The target was a bacterial phytanoyl-CoA dioxygenase family protein.

Target sequence: MPYQEEQSVEPTSIREGKPFSKTHTNEIVRNFKRDGFVLIPGVLKLDEIEAVRAKVDELFEPPRLAKLTQSGHKGSNAFIIWHLNELDRIFCDMLVREPIYSLMEAIFGPGFQQCGNQVLRNGRDQSIDLWHVDNALWFPLPEDVPRHDPRIEMPIFWLTVQIALSDIGTIDHGPSQYVPVSHYSGRQPPKTGTPEFEGRGPVSILCKAGDIYLHNSQCWHRGTPNRSGKLRYLLQQQYGQAWAFRRYNAYINQKMPEHLLEGASQLLLDVLGSFRFNPEDWYR

Starting minibinder sequence: MLEIVKNYVKSLVEYAKSEDYEIGIFAFKHFIYHLKNKLKFSDEVIQELIDFFEELMGDDDLFDF

Modelled complex:
């Protein structure tokens, strides 16, 4: 048969996935509310991990990365690319991948939206290693009150889903760190030293490619330096109550790209909410 | 219990005044919804918290609950 040159077809599939059972979902949500974070193993399959990493590597190629920074794709640098929705539909499809979508619904109720996304591809010693929370404190406490009263469950307004696209199996791989229960502290973490809350210090999230973990925006956290000699890949997507998007929504006051609306499922349209509407329509 | 919740309401007032006015108002609306529907606070307590928030914000007609 005569040879014919075929065009390369990029991998495009994010699986739909399946929700967890109600019992398993409730257990995850309970643990998340208790600790301020939760690890959920084995969510993505190998083919999804490979597809997302291929897109991430394409975006970080020097000609492509230079074009992004020249076009004013703000905040993007040698190891972080922000505002992923318009860069490839694969990042939009991830927003509604089960069990992620159903977990968000169980945590927030039906009115949540995407508030941002970014991907990290960390080389040697590239990290955001200062202890922080993701926003201003919602319920700050005076010095003489040590924590939010456990008799009153506090609402969750904002969280990040972390999606491991590479193995992060040792301390040298630059794992995320969290201080358990610190989302109830009503305080910023200390800027220096090793923070503790109620006698508990940091825990490192050791995980495999395809695992996900969640953290409450008010939980004290940081990244750590990557000393493994291998690139670390971490996809981050933020969700929050629909009214919270003004402060943390990367796409606020930007025209919604037409391709995000064409052929999108209703679930995706709902999660993208604020991207479709004039801000004045949010409060009707 | 009411004293504790009033302190959280004060926190949201400070958020509205120092961080973002509209987000602070919606955070308070959500907190009221949470207290009423998830934590089953009485209508009397809910109304007292609404009145307290409005007093601290300086606007008697801020919300339609």
């Amino acid at each position: 048969m005569p040879y014919q040159e075929e065009q390369s077809v990029e991998p495009t599939s994010i699986r739909e996935g399946k929700p967890f059972s109600k019992t398993h979902t409730n257990e995850i949500v309970r643990n998340f509310k208790r600790d301020g974070f939760v690890l959920i193993p084995g969510v993505l399959k190998l083919d999804e991990i490979e597809a997302v990493r291929a897109k991430v590597d394409e975006l970080f190629e020097p000609p492509r990365l230079a074009k992004l920074t020249q076009s004013g794709h703000k905040g993007s640098n040698a190891f972080i690319i922000w505002h992923l929705n318009e860069l490839d539909r694969i990042f939009c499809d991830m927003l509604v991948r089960e069990p992620i979508y159903s977990l968000m619904e169980a945590i927030f109720g039906p009115g949540f939206q995407q508030c941002g996304n970014q991907v990290l591809r960390n080389g040697r010693d590239q990290s955001i290693d200062l202890w922080h929370v993701d926003n201003a404190l919602w319920f700050p406490l005076p010095e003489d009150v040590p924590r939010h009263d456990p008799r009153i469950e506090m609402p969750i307004f904002w969280l990040t889903v972390q999606i491991a696209l590479s193995d992060i199996g040792t301390i040298d791989h630059g794992p995320s760190q969290y201080v358990p229960v610190s989302h109830y502290s009503g305080r910023q973490p200390p800027k220096t030293g090793t923070p503790e809350f109620e006698g508990r210090g940091p825990v490192s999230i050791l995980c495999k490619a395809g695992d996900i973990y969640l953290h409450n925006s008010q939980c004290w956290h940081r990244g750590t330096p990557n000393r493994s000699g291998k690139l670390r890949y971490l996809l981050q997507q933020q969700y929050g109550q629909a009214w919270a998007f003004r402060r943390y929504n990367a796409y606020i006051n930007q025209k919604m790209p037409e391709h995000l609306l064409e052929g999108a499922s209703q679930l995706l349209l709902d999660v993208l909410g604020s991207f479709r509407f004039n801000p004045e329509d949010w409060y009707r | 219990m009411l004293e504790i919740v009033k302190n959280y309401v004060k926190s949201l007032v400070e958020y509205a005044k120092s961080e973002d006015y509209e987000i602070g108002i919606f955070a308070f609306k959500h907190f009221i919804y949470h207290l009423k529907n998830k934590l089953k606070f009485s209508d009397e307590v809910i109304q007292e918290l609404i009145d307290f928030f409005e007093e601290l914000m300086g606007d008697d007609d801020l919300f339609d609950f």

All structures and binding effects described here were computed, and none was tested by experiment.

## Variant 1

The variant combining Leu12 to Met, Tyr15 to Phe and Phe26 to Glu was predicted to bind better than the starting design and became the reference, the basis for further mutations. In the binder's first helix, Met12 still lay against target Phe139, while Phe15, lacking the tyrosine hydroxyl, touched target Leu137 as well as Trp138. In the second helix, Glu26 preserved the contact with target Trp243. Added nonpolar packing may have helped, but no mutation could be credited individually.

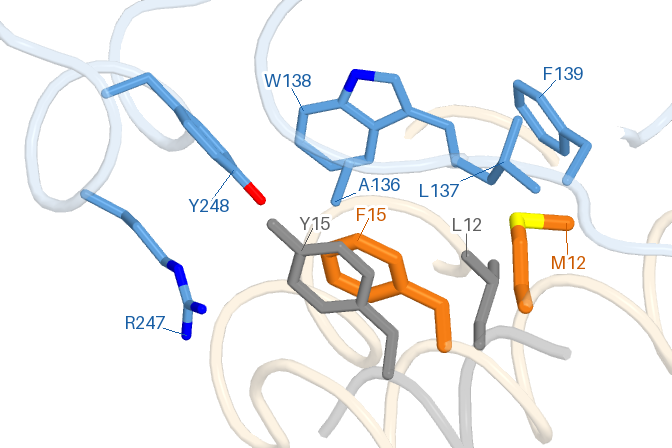
Binder Tyr15 to Phe and Leu12 to Met near target Leu137, Trp138 and Phe139, with old side chains gray, new ones orange and target residues blue. In every panel, a dashed line is a polar contact in that particular model; the text counts only contacts that most of the models share.

## Variant 2

For the His30 to Phe variant, predicted affinity declined sharply. This second-helix residue had rested against target Phe157, Gln241 and Trp243; phenylalanine kept those neighbors and added Pro155. The site may have suited a smaller, polar ring, although the packing itself did not explain the decline.

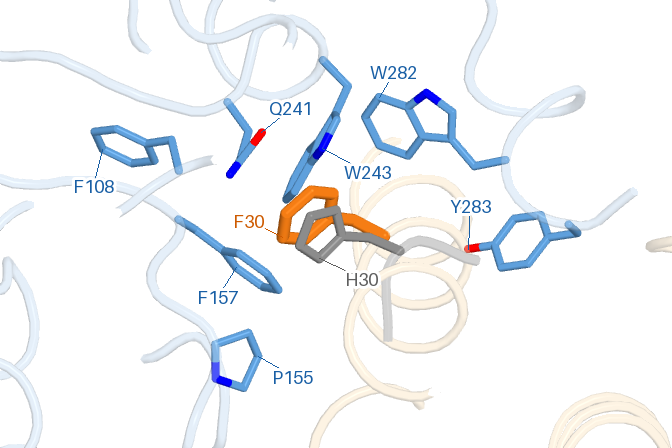
Binder His30 to Phe among target Pro155, Phe157, Gln241 and Trp243.

## Variant 3

Tyr8 to Met was a large predicted regression from the reference. From the first helix, tyrosine had contacted target Phe139, His148, Ile152, Met154 and Pro155 and hydrogen-bonded to the backbone of Ile152 and Met154. With methionine, the binder could not be placed reliably, suggesting that the ring and hydroxyl anchored this reference.

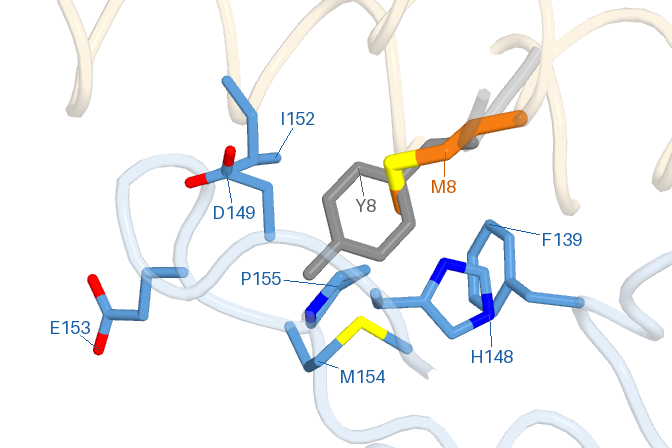
Binder Tyr8 to Met beside target Phe139, His148, Ile152 and Met154.

## Variant 4

With Val5 to Leu, Tyr8 to Arg and Glu19 to Tyr, the binder's modeled hold loosened greatly. Arg8 hydrogen-bonded to target His148 and the nearby backbone but gave up tyrosine's packing against target Phe139 and Met154. Leu5 still met target Ile152, whereas Tyr19 lost a backbone hydrogen bond with target Arg247. The new polar contacts apparently could not offset these losses.

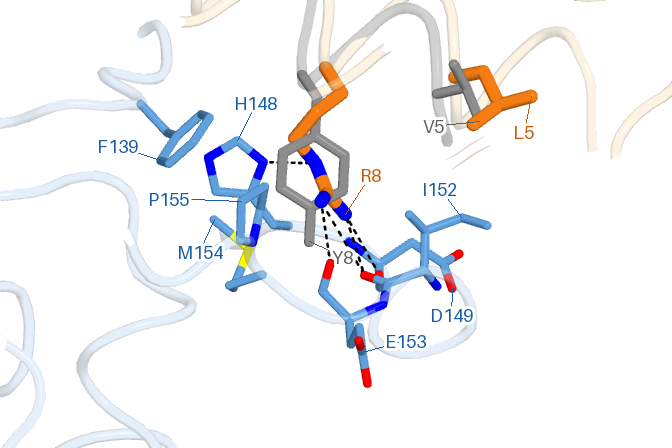
Binder Tyr8 to Arg and Val5 to Leu near target Phe139, His148 and Ile152.

## Variant 5

In a word, the prediction for Ser11 to Gly, Met12 to Leu and His34 to Phe was better. Gly11 surrendered serine's hydrogen bonds to target Phe139, Pro140 and His148, and the restored Leu12 stayed against Phe139. Phe34 reached target Glu153, where histidine had lacked a stable partner, and binder Glu22 regained a salt bridge with target Arg246. These gains may have outweighed the lost bonds, and all three mutations entered the reference.

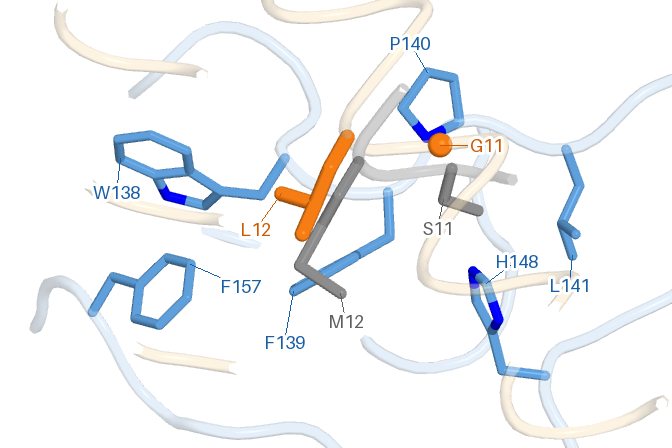
Binder Ser11 to Gly and Met12 to Leu beside target Trp138, Phe139 and Pro140.

## Variant 6

For Glu14 to Tyr, Glu19 to Asn and His30 to Phe, the prediction was greatly reduced binding. Tyr14 remained against target Pro140, but neutral Asn19 lost the salt bridge and backbone hydrogen bond with target Arg247, and Phe30 could not reproduce histidine's hydrogen bond to target Trp243. Either mutation could have contributed.

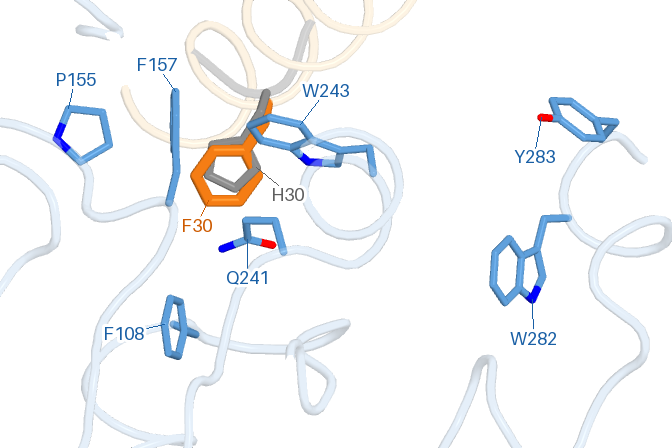
Binder His30 to Phe near target Phe157, Gln241 and Trp243.

## Variant 7

The Ile23 to Ala variant was dropped, being predicted to bind far worse. Isoleucine had extended from the second helix to target Trp138, Trp243 and Arg246, and without it no dependable binding arrangement emerged. A methyl group was presumably too small to span the tryptophans.

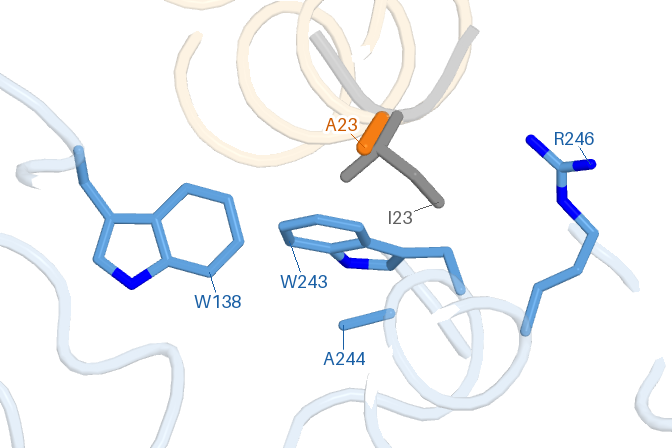
Binder Ile23 to Ala, overlaid on the earlier design's pose, with target Trp138, Trp243 and Arg246.

## Variant 8

For the variant with Glu14 to Asp, Phe31 to Thr and Tyr33 to Phe, computed affinity fell steeply. The original residues had touched target Pro140, Pro155 and Tyr283, respectively, whereas the variant's placement was uncertain. Exchanging an aromatic ring against proline for a small polar group was a plausible cause, but was not tested alone.

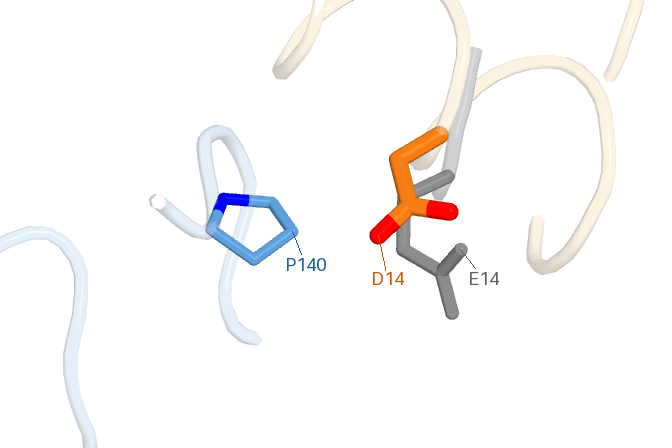
Binder Glu14 to Asp beside target Pro140.

## Variant 9

Asn7 to Leu, Phe31 to Met and Tyr33 to Leu brought essentially no predicted change from the reference. Leu7 extended its reach from target Leu141 to Pro142 and Val145, and Met31 added target Phe139 to Pro155. However, Leu33 lost target Tyr283 and the binder shifted, so gains and losses may have canceled.

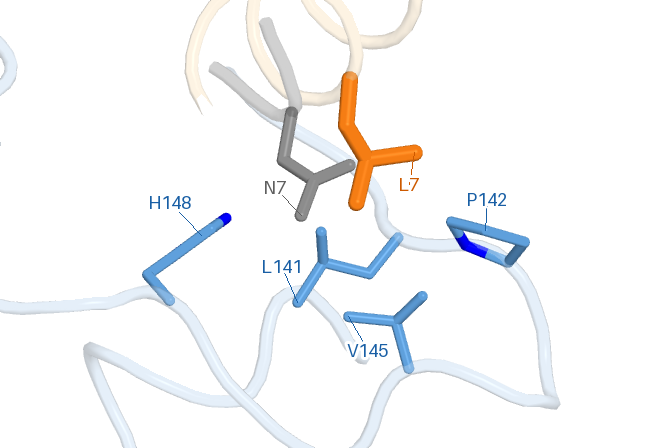
Binder Asn7 to Leu near target Leu141, Pro142 and Val145.

## Variant 10

With Asn7 to Ile, His30 to Phe and Tyr33 to Asp, the predicted hold was about the same. Ile7 traded target Leu141 for Pro142, Asp33 left target Tyr283, and Phe30 gained target Pro155 while losing the hydrogen bond to Trp243. These contacts did not reveal why Phe30 was tolerated here.

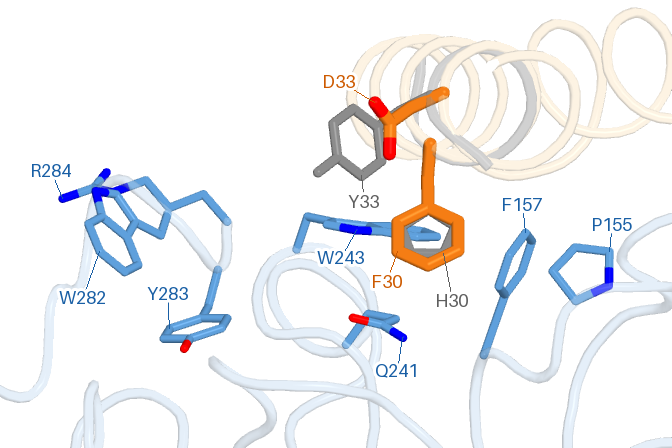
Binder His30 to Phe and Tyr33 to Asp near target Pro155, Trp243 and Tyr283.

## Variant 11

Summed up in a word, Leu39 to His was predicted to be better. Leucine, late in the second helix, had only grazed target Ile152. Histidine settled against it and hydrogen-bonded to the backbone of target Glu153, probably benefiting from a ring able both to pack and to satisfy a polar group. This variant became the reference.

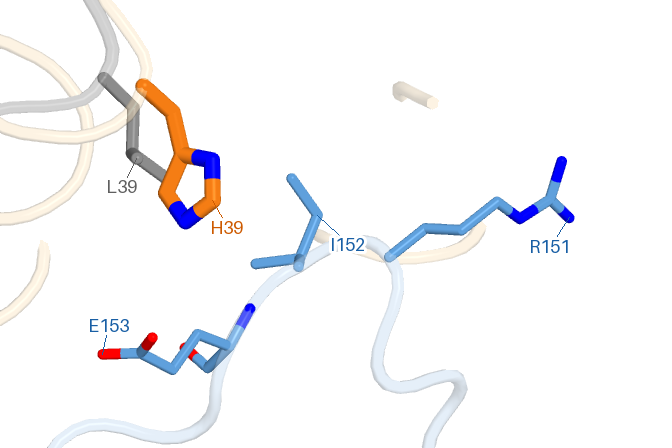
Binder Leu39 to His beside target Arg151, Ile152 and Glu153.

## Variant 12

Glu14 to Lys, Ile23 to Ala and His30 to Phe were together predicted to do little to binding. Lys14 kept target Pro140, Ala23 retained only target Trp138, and Phe30 again lacked the hydrogen bond to target Trp243. Two previously damaging mutations were thus tolerated, perhaps through support from binder His39, although the contacts did not establish this.

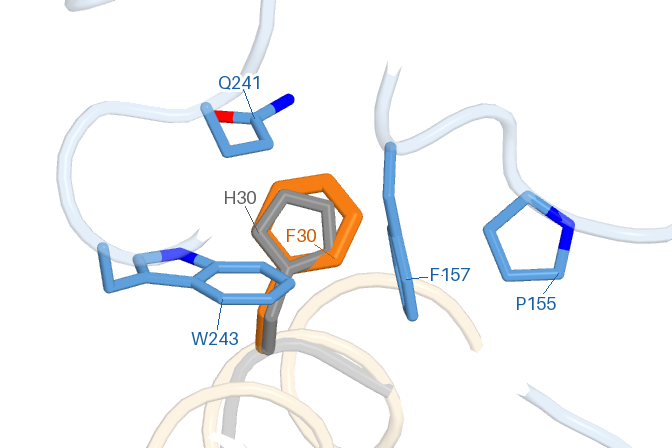
Binder His30 to Phe with target Pro155, Phe157, Gln241 and Trp243.

## Variant 13

The variant with Tyr8 to Met, Glu14 to Lys and Val45 to Glu showed no clear gain or loss in predicted binding. Met8 lost tyrosine's backbone hydrogen bonds but maintained nonpolar contact with target Phe139, Ile152 and Met154, which may have sufficed in this background. Lys14 stayed on target Pro140, and position 45, in the third helix, had no stable target contact before or after.

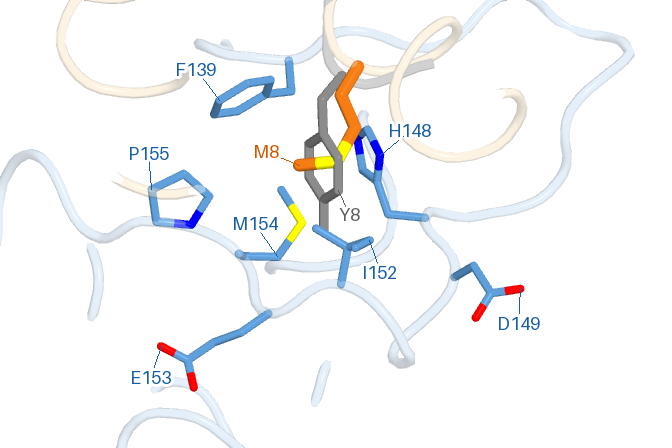
Binder Tyr8 to Met among target Phe139, Ile152 and Met154.

## Variant 14

For Met1 to Leu, Val5 to Ala and Leu56 to Glu, computed affinity held steady. Leu1 kept target Ile152 but lost Arg151, Ala5 scarcely reached Ile152, and position 56 remained outside the interface. New packing by binder Leu35 on target Ile152 may have compensated.

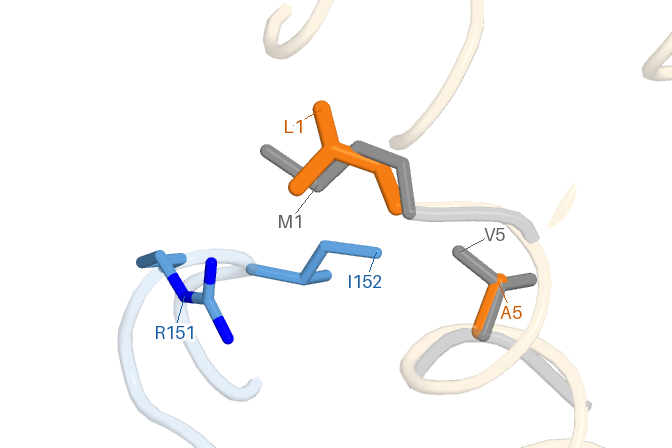
Binder Met1 to Leu and Val5 to Ala beside target Arg151 and Ile152.

## Variant 15

Tyr8 to Glu was a predicted regression from the reference. Glutamate hydrogen-bonded to target His148, but lost the packing on target Ile152 and the bonds to the backbone of Ile152 and Met154. A carboxylate probably suited this largely nonpolar site poorly, and it could not replace tyrosine as a hydrogen-bond donor.

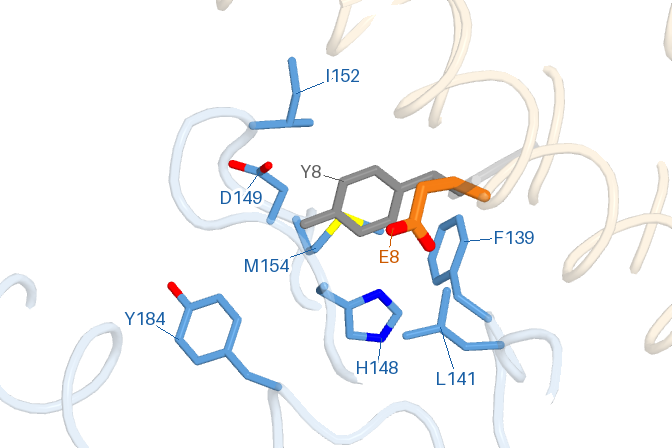
Binder Tyr8 to Glu near target Phe139, His148, Ile152 and Met154.

## Final design and interface preferences

The best design was variant 11, predicted to bind far better than the start. It carried Ser11 to Gly, Tyr15 to Phe, Phe26 to Glu, His34 to Phe and Leu39 to His.

Final sequence: MLEIVKNYVKGLVEFAKSEDYEIGIEAFKHFIYFLKNKHKFSDEVIQELIDFFEELMGDDDLFDF

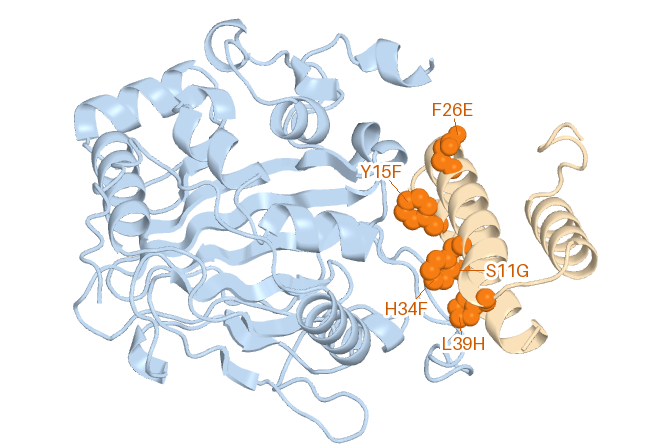
The final complex, with the target pale blue, the binder pale orange and side chains differing from the start as orange spheres.

The predictions favored nonpolar packing combined with hydrogen bonds to the target backbone from Ile152 to Met154. Binder Tyr8 and His39 supplied both, and only His39 was shown to help on its own. Hydrophobic binder residues Leu12, Phe15, Ile23, Phe31 and Phe34 together covered target Trp138, Phe139, Pro155 and Trp243. Binder His30 offered a polar ring to target Trp243, while acidic binder residues Glu19 and Asp20 complemented the target's basic Arg246 and Arg247 patch.

The predictions argued against a charged residue at binder position 8 and, less directly, against removing the acid at 19 or placing a small polar residue at 31. Met8, Ala23 and Phe30 were each strongly unfavorable alone and tolerated only in certain later combinations, leaving tyrosine, isoleucine and histidine as the safer choices at those binder positions.